Reviewing minibinder edits against a bacterial HepT-like protein

The target was a bacterial HepT-like domain-containing protein.

Target sequence: MEKRVKILVAELEAQQKEIFTLHSTIQEKSKRLTPQLDDEDLINSLAYKLHNLYSAYEDLFKLVARFFENQIADMSGYHSELLNRMRLQIEGVRPRLLSDESFMLLDELRGFRHVFRHAYSYKLDAERVIKLSEKTASLIAPFQKDFEAFKKKIMS

Starting binder: MTLKEFAELKIKEGEEIIENAKESEKPQLRKILKKIEKTLEKLVKENDPKYLQDIYDHAMEIPNIYTKDKFLEIFDEVADFFALENQ

Backbone model:
């Protein structure tokens, strides 16, 4: 029982480090973007990293869901169910992972997948990509707070 | 089938989603669908893919995450149709 929770926490911490690395990469790339910059390769590279960032968060959510809920979110189904469940306390099962603040920012990042999916057929708007990158920076602190609180609750 | 005809079919599907939503949500959803319809008219008229991104912006205004996803899926289909017609 306690051994299984310790293993989960180690897995979550490893995944959180990957998430943090992606956040750092995005912040570094976004520093090179200006509103006047017409560098399609840089915009597309940043957009690709934003897509990867949500995938990395989603992988963390899957670890939580698999451990506590005995279910795996179907990648071919509605991705919103996994994200929405992470802001819920499930009585007798697990504490909530995400605050409403983290959830709202993650939902915007999740939605960006639709825009990115079609980027082969149109030029991505630099202003939209920059704005989303700024919102992901705003996600770092509230998610770290949520993550530490969640770990503390499941270890207690 | 033309892009115009396909877009009209997807607006009808959007209307059906709204009819199945909570009554309290319907006024906002109808306003959002109207914005999407007007943007689709511009997409059809001007054949400019920038309007696809505007459609996603309007869909992202929807508060209910499940309703939002249904609208995003419908308009993914419009984007796919547009891409095929412009190959």
């Amino acid at each position: 029982m306690e051994k299984r929770v310790k293993i989960l926490v180690a897995e979550l911490e490893a995944q959180q480090k990957e998430i943090f690395t992606l956040h750092s990469t995005i912040q570094e790339k976004s520093k090179r973007l200006t509103p006047q910059l017409d560098d399609e390769d840089l915009i597309n590279s940043l957009a690709y990293k934003l897509h990867n960032l949500y995938s990395a968060y989603e992988d963390l959510f899957k670890l939580v869901a698999r451990f506590f809920e005995n279910q795996i979110a179907d990648m071919s189904g509605y991705h919103s169910e996994l994200l929405n469940r992470m802001r819920l306390q499930i009585e007798g099962v697990r504490p909530r992972l995400l605050s409403d603040e983290s959830f709202m920012l993650l939902d915007e990042l999740r939605g960006f997948r639709h825009v990115f999916r079609h980027a082969y057929s149109y030029k991505l708007d630099a202003e939209r990509v920059i704005k989303l990158s700024e919102k992901t920076a705003s996600l770092i602190a509230p998610f770290q707070k949520d993550f530490e609180a969640f770990k503390k609750k499941i270890m207690s | 089938m033309t892009l115009k005809e396909f877009a009209e079919l997807k607006i009808k599907e959007g209307e059906e989603i709204i009819e199945n939503a909570k009554e309290s949500e319907k006024p906002q959803l109808r306003k959002i669908l109207k914005k999407i319809e007007k943007t689709l008219e511009k997409l059809v008229k001007e054949n400019d893919p920038k309007y696809l991104q505007d459609i996603y912006d309007h869909a992202m205004e929807i508060p209910n995450i499940y309703t939002k996803d249904k609208f995003l899926e419908i308009f993914d289909e419009v984007a796919d149709f547009f891409a095929l017609e412009n190959q």

All structures and binding outcomes here are predictions from modelled interfaces, not measurements.

The starting binder served as the template, the best design so far, and received p.Pro49Ala, p.Asp54Gln, p.Met60Ala and p.Glu73Arg. On the target, Pro49 had packed against Tyr122, Asp54 had formed a salt bridge with Arg128 and Met60 had rested on Gly111; Glu73 had no steady partner. Predicted affinity was lower. Ala49 still reached the tyrosine, but the other new residues held nothing, so the lost charge pair and methionine packing may have contributed.

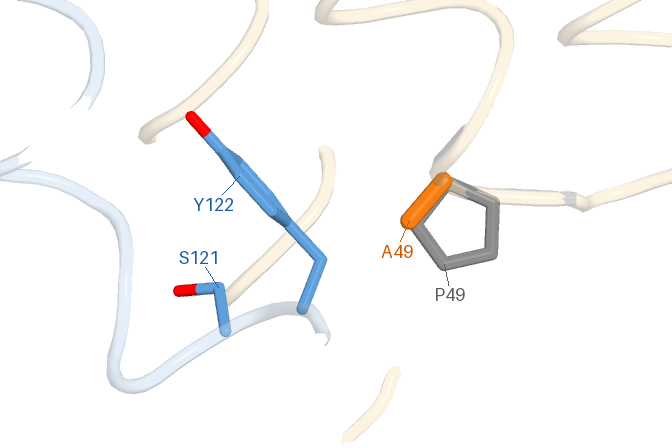
Binder edit p.Pro49Ala beside target Ser121 and Tyr122, with the old side chain gray, the new one orange and target residues blue. Here and below, any dashes link polar atoms that lie close in one sampled model; a bond that most other predictions lack is treated as absent in the text.

The next mutant combined p.Ile65Tyr and p.Asp76Ser. Ile65 had nestled among target Ser80, Asn84, Phe103, Asp107 and Arg110, while Asp76 had hydrogen-bonded to target His114 and His118 and paired with Arg117. Predicted binding was sharply reduced, and no reliable pose emerged. Tyrosine may have crowded the isoleucine's site, and serine could not supply the aspartate's charge.

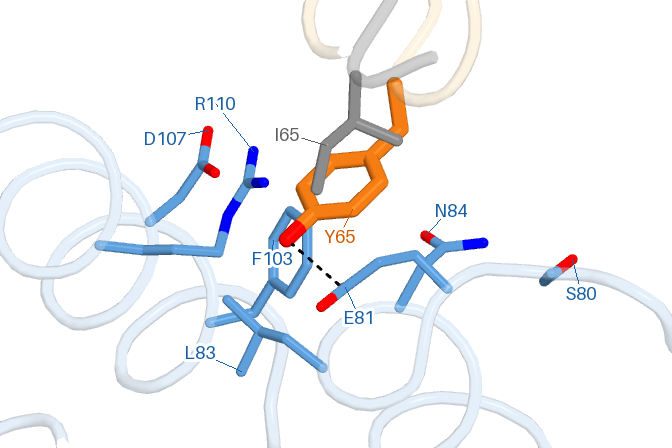
Binder edit p.Ile65Tyr with target Asn84, Phe103, Asp107 and Arg110.

The edits p.Leu72Phe and p.Asp76Glu enlarged two binder residues that both lay against target His114. The modelled interface deteriorated. Phe72 additionally touched target Gly111, and Glu76 kept the Arg117 salt bridge but lost the hydrogen bond to His118. Charge alone may not have sufficed at position 76, although the bulkier Phe72 could also have been responsible.

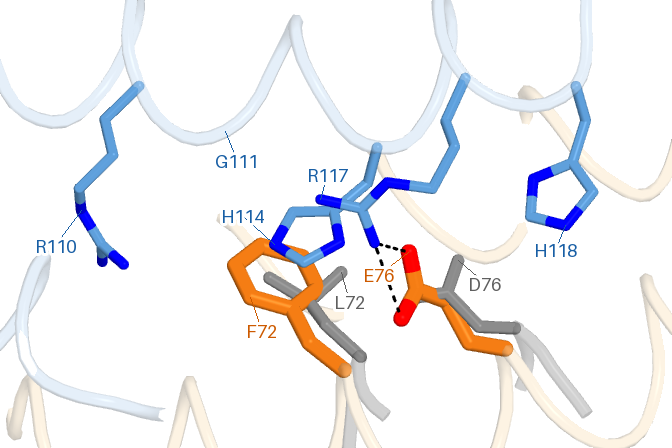
Binder edits p.Asp76Glu and p.Leu72Phe near target His114, Arg117 and His118.

In p.Lys68Phe with p.Leu72Met, the residues replaced were a lysine paired with target Asp107 and the leucine on target His114. Predicted affinity was far lower, with no dependable placement of the binder. A phenyl ring cannot balance a carboxylate, which offered one explanation; flexible methionine may also have fitted less well than leucine.

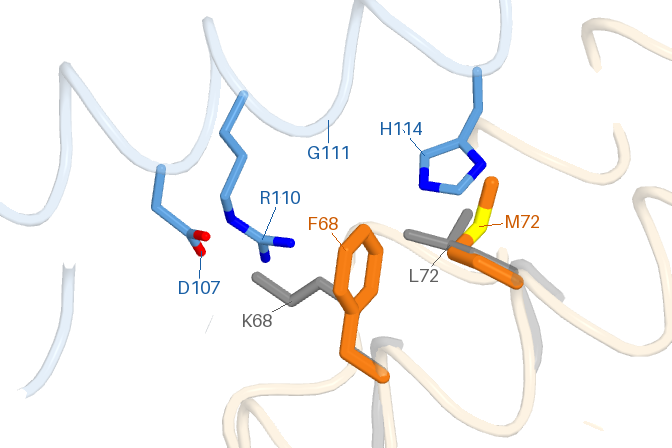
Binder edits p.Lys68Phe and p.Leu72Met, overlaid on the template's pose near target Asp107 and His114.

Another mutant carried p.Lys68Asn and p.Glu73Phe, of which only the lysine, through target Asp107, had been engaged. Predicted binding fell steeply and the pose was uncertain. With a polar and an aromatic replacement faring alike, lysine's charge and reach appeared important, though neither had been tested alone.

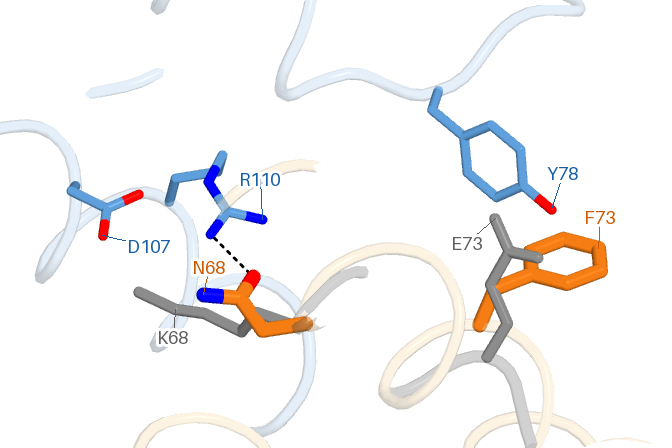
Binder edits p.Lys68Asn and p.Glu73Phe with target Tyr78, Asp107 and Arg110.

The pair p.Asp57Glu and p.Phe75Tyr lengthened an acid bridged to target Arg128 and added a hydroxyl to a ring without a steady contact. The modelled interface improved, and this mutant became the template. Glu57 kept the salt bridge and packed along the arginine, while Tyr75 lay against target His114 and His118 and hydrogen-bonded to Tyr122. A ring with a polar tip plausibly suited these polar aromatic neighbours, but either edit could have helped.

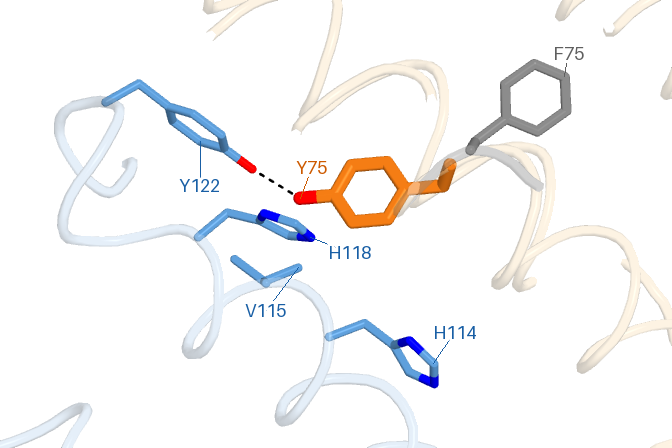
Binder edit p.Phe75Tyr among target His114, Val115, His118 and Tyr122.

Next came p.Ser24Glu, p.Glu57Asp, p.Tyr66Asp and p.Thr67Ile. Glu57 had held target Arg128, and Tyr66 had packed and hydrogen-bonded with target Glu81 and Asn84; the other two had no regular partners. Predicted affinity was higher, and all four edits were carried forward. Asp57 retained the bridge, Asp66 only grazed Glu81, and Glu24 and Ile67 stayed unengaged. Elsewhere, binder Phe82 and Ala83 gained contacts with target Tyr122, while binder Asp54 lost its bridge. The contacts did not clearly explain the gain, but Tyr66 and the longer acid at 57 both seemed dispensable.

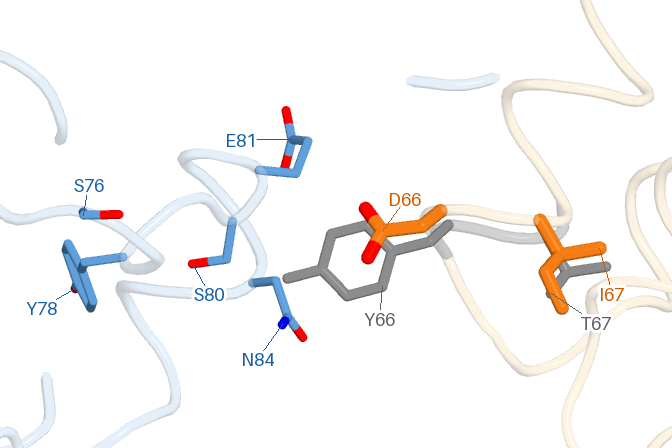
Binder edits p.Tyr66Asp and p.Thr67Ile near target Ser80, Glu81 and Asn84.

The template then received p.Asp57Ser, p.Asp69Pro, p.Phe82Val and p.Ala83Leu. The aspartates had paired with target Arg128 and Arg110 respectively, and Phe82 and Ala83 had met target Tyr122 through packing and backbone hydrogen bonds. The modelled interface deteriorated badly, leaving no trustworthy pose. Removing both acids was a likely cause, and proline, lacking a backbone amide hydrogen, may have disturbed the binder's fourth helix.

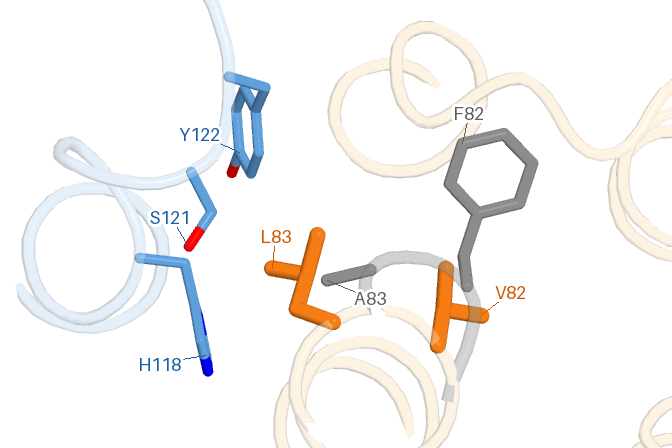
Binder edits p.Ala83Leu and p.Phe82Val by target His118, Ser121 and Tyr122.

A further mutant joined p.Leu40Ala, p.Gln53Tyr, p.Tyr75Phe and p.Asp76Ser. Leu40 had no steady target contact, Gln53 had leaned on target Arg128, and Tyr75 and Asp76 had engaged target His114 and His118, the acid also bridging to Arg117. Predicted binding was greatly reduced. Tyr53 spread across target Val115, Tyr122 and Arg128, but Phe75 left the histidines, and Ser76, though touching His118 and bonding to Tyr122, had no salt bridge. The new packing apparently could not offset the losses around the histidines.

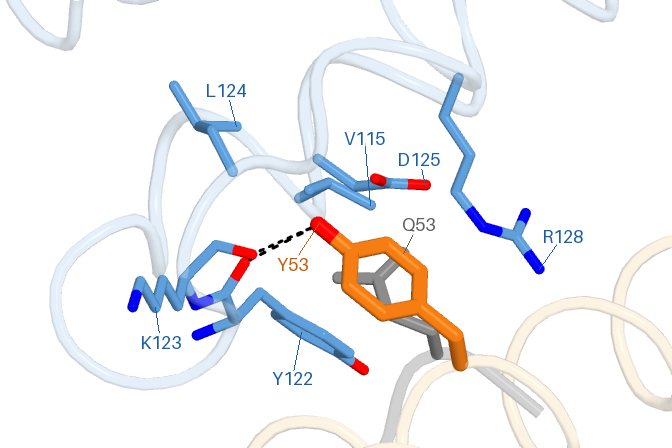
Binder edit p.Gln53Tyr with target Val115, Tyr122, Lys123 and Arg128.

With p.Tyr75Phe and p.Ala83Phe, the edits fell on the tyrosine covering the target histidines and the alanine against target Tyr122. Predicted affinity dropped considerably. Phe83 packed on target His118, Ser121 and Tyr122, but Ala83's backbone hydrogen bond was gone and Phe75 had no steady partner. The hydroxyl may have been needed to seat ring 75, or the bulk at 83 may have shifted the helix.

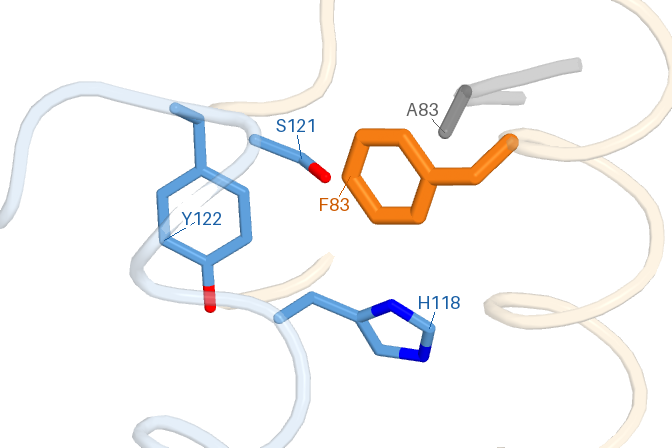
Binder edit p.Ala83Phe next to target His118, Ser121 and Tyr122.

The same binder residues, facing the target histidines and Tyr122, were changed by p.Tyr75Ser and p.Ala83Met. Again predicted binding was much reduced. Ser75 made no lasting contact, Met83 lay against target Tyr120 and Ser121, and binder Pro49 and Phe82 lost their packing on Tyr122. A hydroxyl without the ring seemed insufficient, although enlarging position 83 remained an equally possible cause.

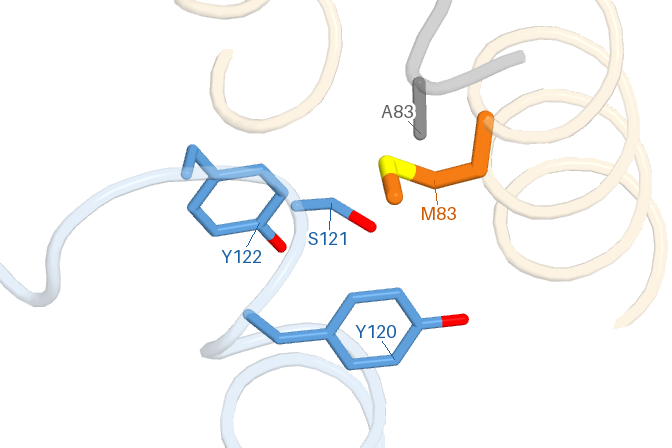
Binder edit p.Ala83Met alongside target Tyr120, Ser121 and Tyr122.

The edits p.Asp57Tyr and p.Phe82Trp replaced the acid paired with target Arg128 and the ring resting on target Tyr122. A large deterioration of the modelled interface followed. Tyr57 packed on the arginine without a salt bridge, and Trp82 merely brushed target Ser121. Binder Asp76 and Ala83 also lost hydrogen bonds, to His118 and Tyr122 respectively. Packing was probably a poor substitute for charge at 57, and tryptophan may have been too large at 82.

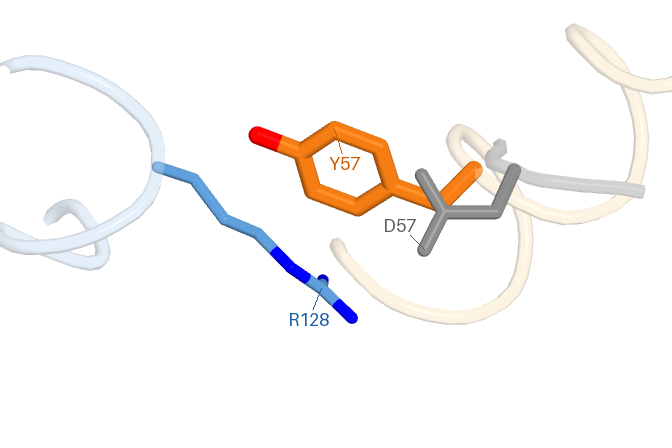
Binder edit p.Asp57Tyr opposite target Arg128.

In the mutant with p.Thr39Glu and p.Gln53Asn, the threonine had lacked a target partner and the glutamine had packed on target Arg128. Predicted binding was improved, and the template took on both edits. Asn53 stayed on the arginine, Glu39 made no steady contact, and binder Asp76 gained packing on target His118. The shorter amide may have allowed closer seating, but the contacts changed too little to establish a reason.

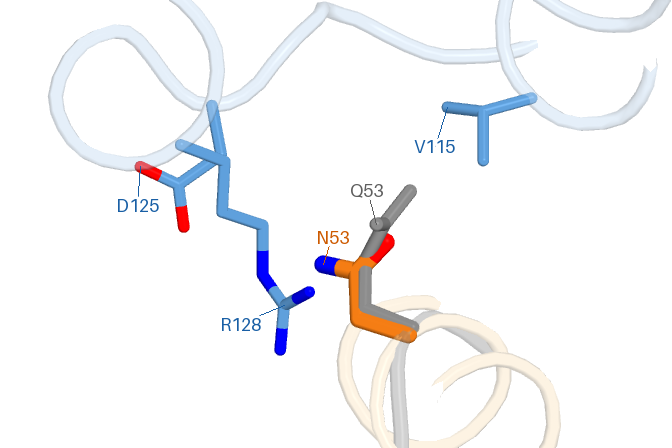
Binder edit p.Gln53Asn near target Val115, Asp125 and Arg128.

That template was given p.Met60Gln, p.Ile65Phe, p.Tyr75His and p.Asp80Phe. On the target, Met60 had covered Gly111, Ile65 had sat among Glu81, Asn84, Phe103 and Arg110, Tyr75 had lain on the histidines, and Asp80 had engaged Arg117 and His118. Predicted affinity was much lower, and the binder could not be placed reliably. Crowding at 65 and the missing acid at 80 were plausible causes that could not be separated from the other edits.

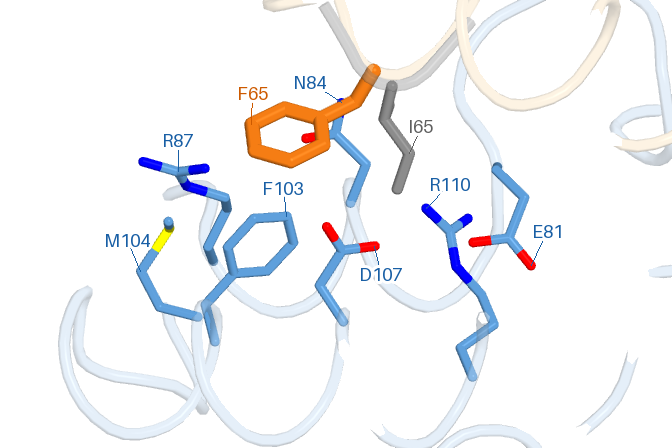
Binder edit p.Ile65Phe surrounded by target Glu81, Asn84, Phe103 and Arg110.

Another set comprised p.Pro49Phe, p.Tyr56Gly, p.Asp57Asn and p.Leu72Phe. Pro49, Asp57 and Leu72 had met target Tyr122, Arg128 and His114 respectively. Tyr56 had packed on target Gly111 and Val115 and hydrogen-bonded to the backbone of Gly111 and Phe112. The modelled interface deteriorated severely, with no credible pose. Glycine probably left a gap and loosened the binder's third helix, while asparagine removed the charge facing the arginine.

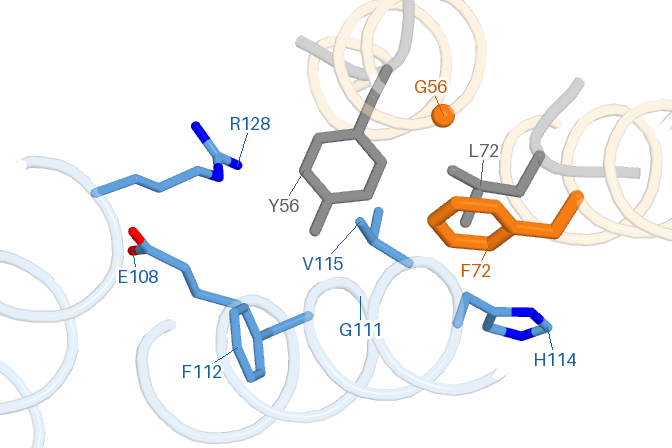
Binder edits p.Tyr56Gly and p.Leu72Phe with target Gly111, Phe112, His114 and Val115.

The edits p.Ile65Glu and p.Asp76His altered the isoleucine against target Phe103 and the acid held by target His114, Arg117 and His118. Predicted binding was heavily reduced, and no convincing pose was found. Glutamate presumably suited a partly nonpolar site beside target Glu81 poorly, and histidine could not replace a carboxylate's attraction to arginine.

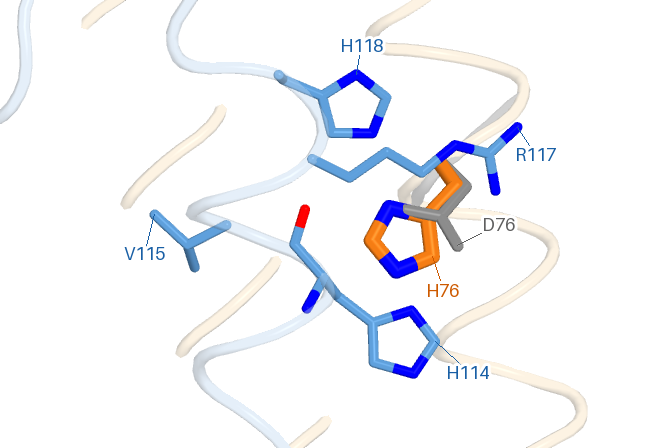
Binder edit p.Asp76His, overlaid on the template's pose beside target His114, Arg117 and His118.

The best design was therefore the template carrying p.Ser24Glu, p.Thr39Glu, p.Gln53Asn, p.Tyr66Asp, p.Thr67Ile and p.Phe75Tyr. Its interface was modelled with confidence, and its predicted affinity was far higher than the starting binder's.

Final binder: MTLKEFAELKIKEGEEIIENAKEEEKPQLRKILKKIEKELEKLVKENDPKYLNDIYDHAMEIPNIDIKDKFLEIYDEVADFFALENQ

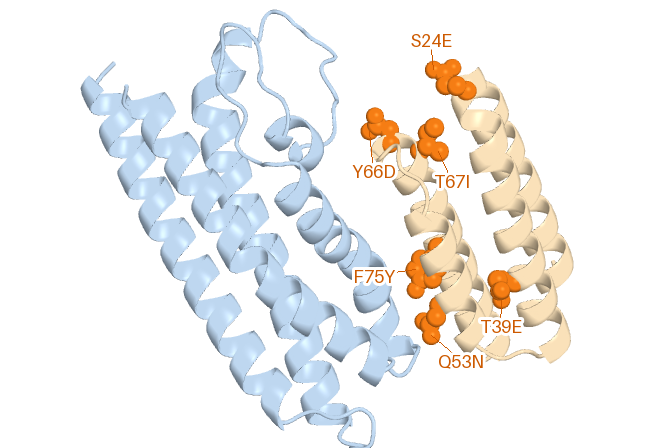
The final complex, with the target pale blue, the binder pale orange and side chains that differ from the start as orange spheres.

Overall, the predictions favored a binder whose third and fourth helices matched the target's charges: Asp or Glu at 57 for target Arg128, Lys68 for Asp107, Asp69 for Arg110, and Asp76 and Asp80 for Arg117 and His118. They favored tyrosines at binder positions 56, over target Gly111 and Val115, and 75, against the histidines. Nonpolar packing came from binder Met60 on Gly111, Ile65 by Phe103, Leu72 on His114, and Pro49, Leu52, Phe82 and a small Ala83 around Tyr122, with the short amide Asn53 beside Arg128.

The predictions disfavored neutralizing those charges, replacing Asp76 even with glutamate, exchanging Tyr75, placing an aromatic or an acid at 65, and enlarging 72 or 83. Added packing did not rescue mutants that had lost salt bridges or hydrogen bonds. Because every mutant combined edits, these preferences remained inferences, firmest where different substitutions pointed the same way.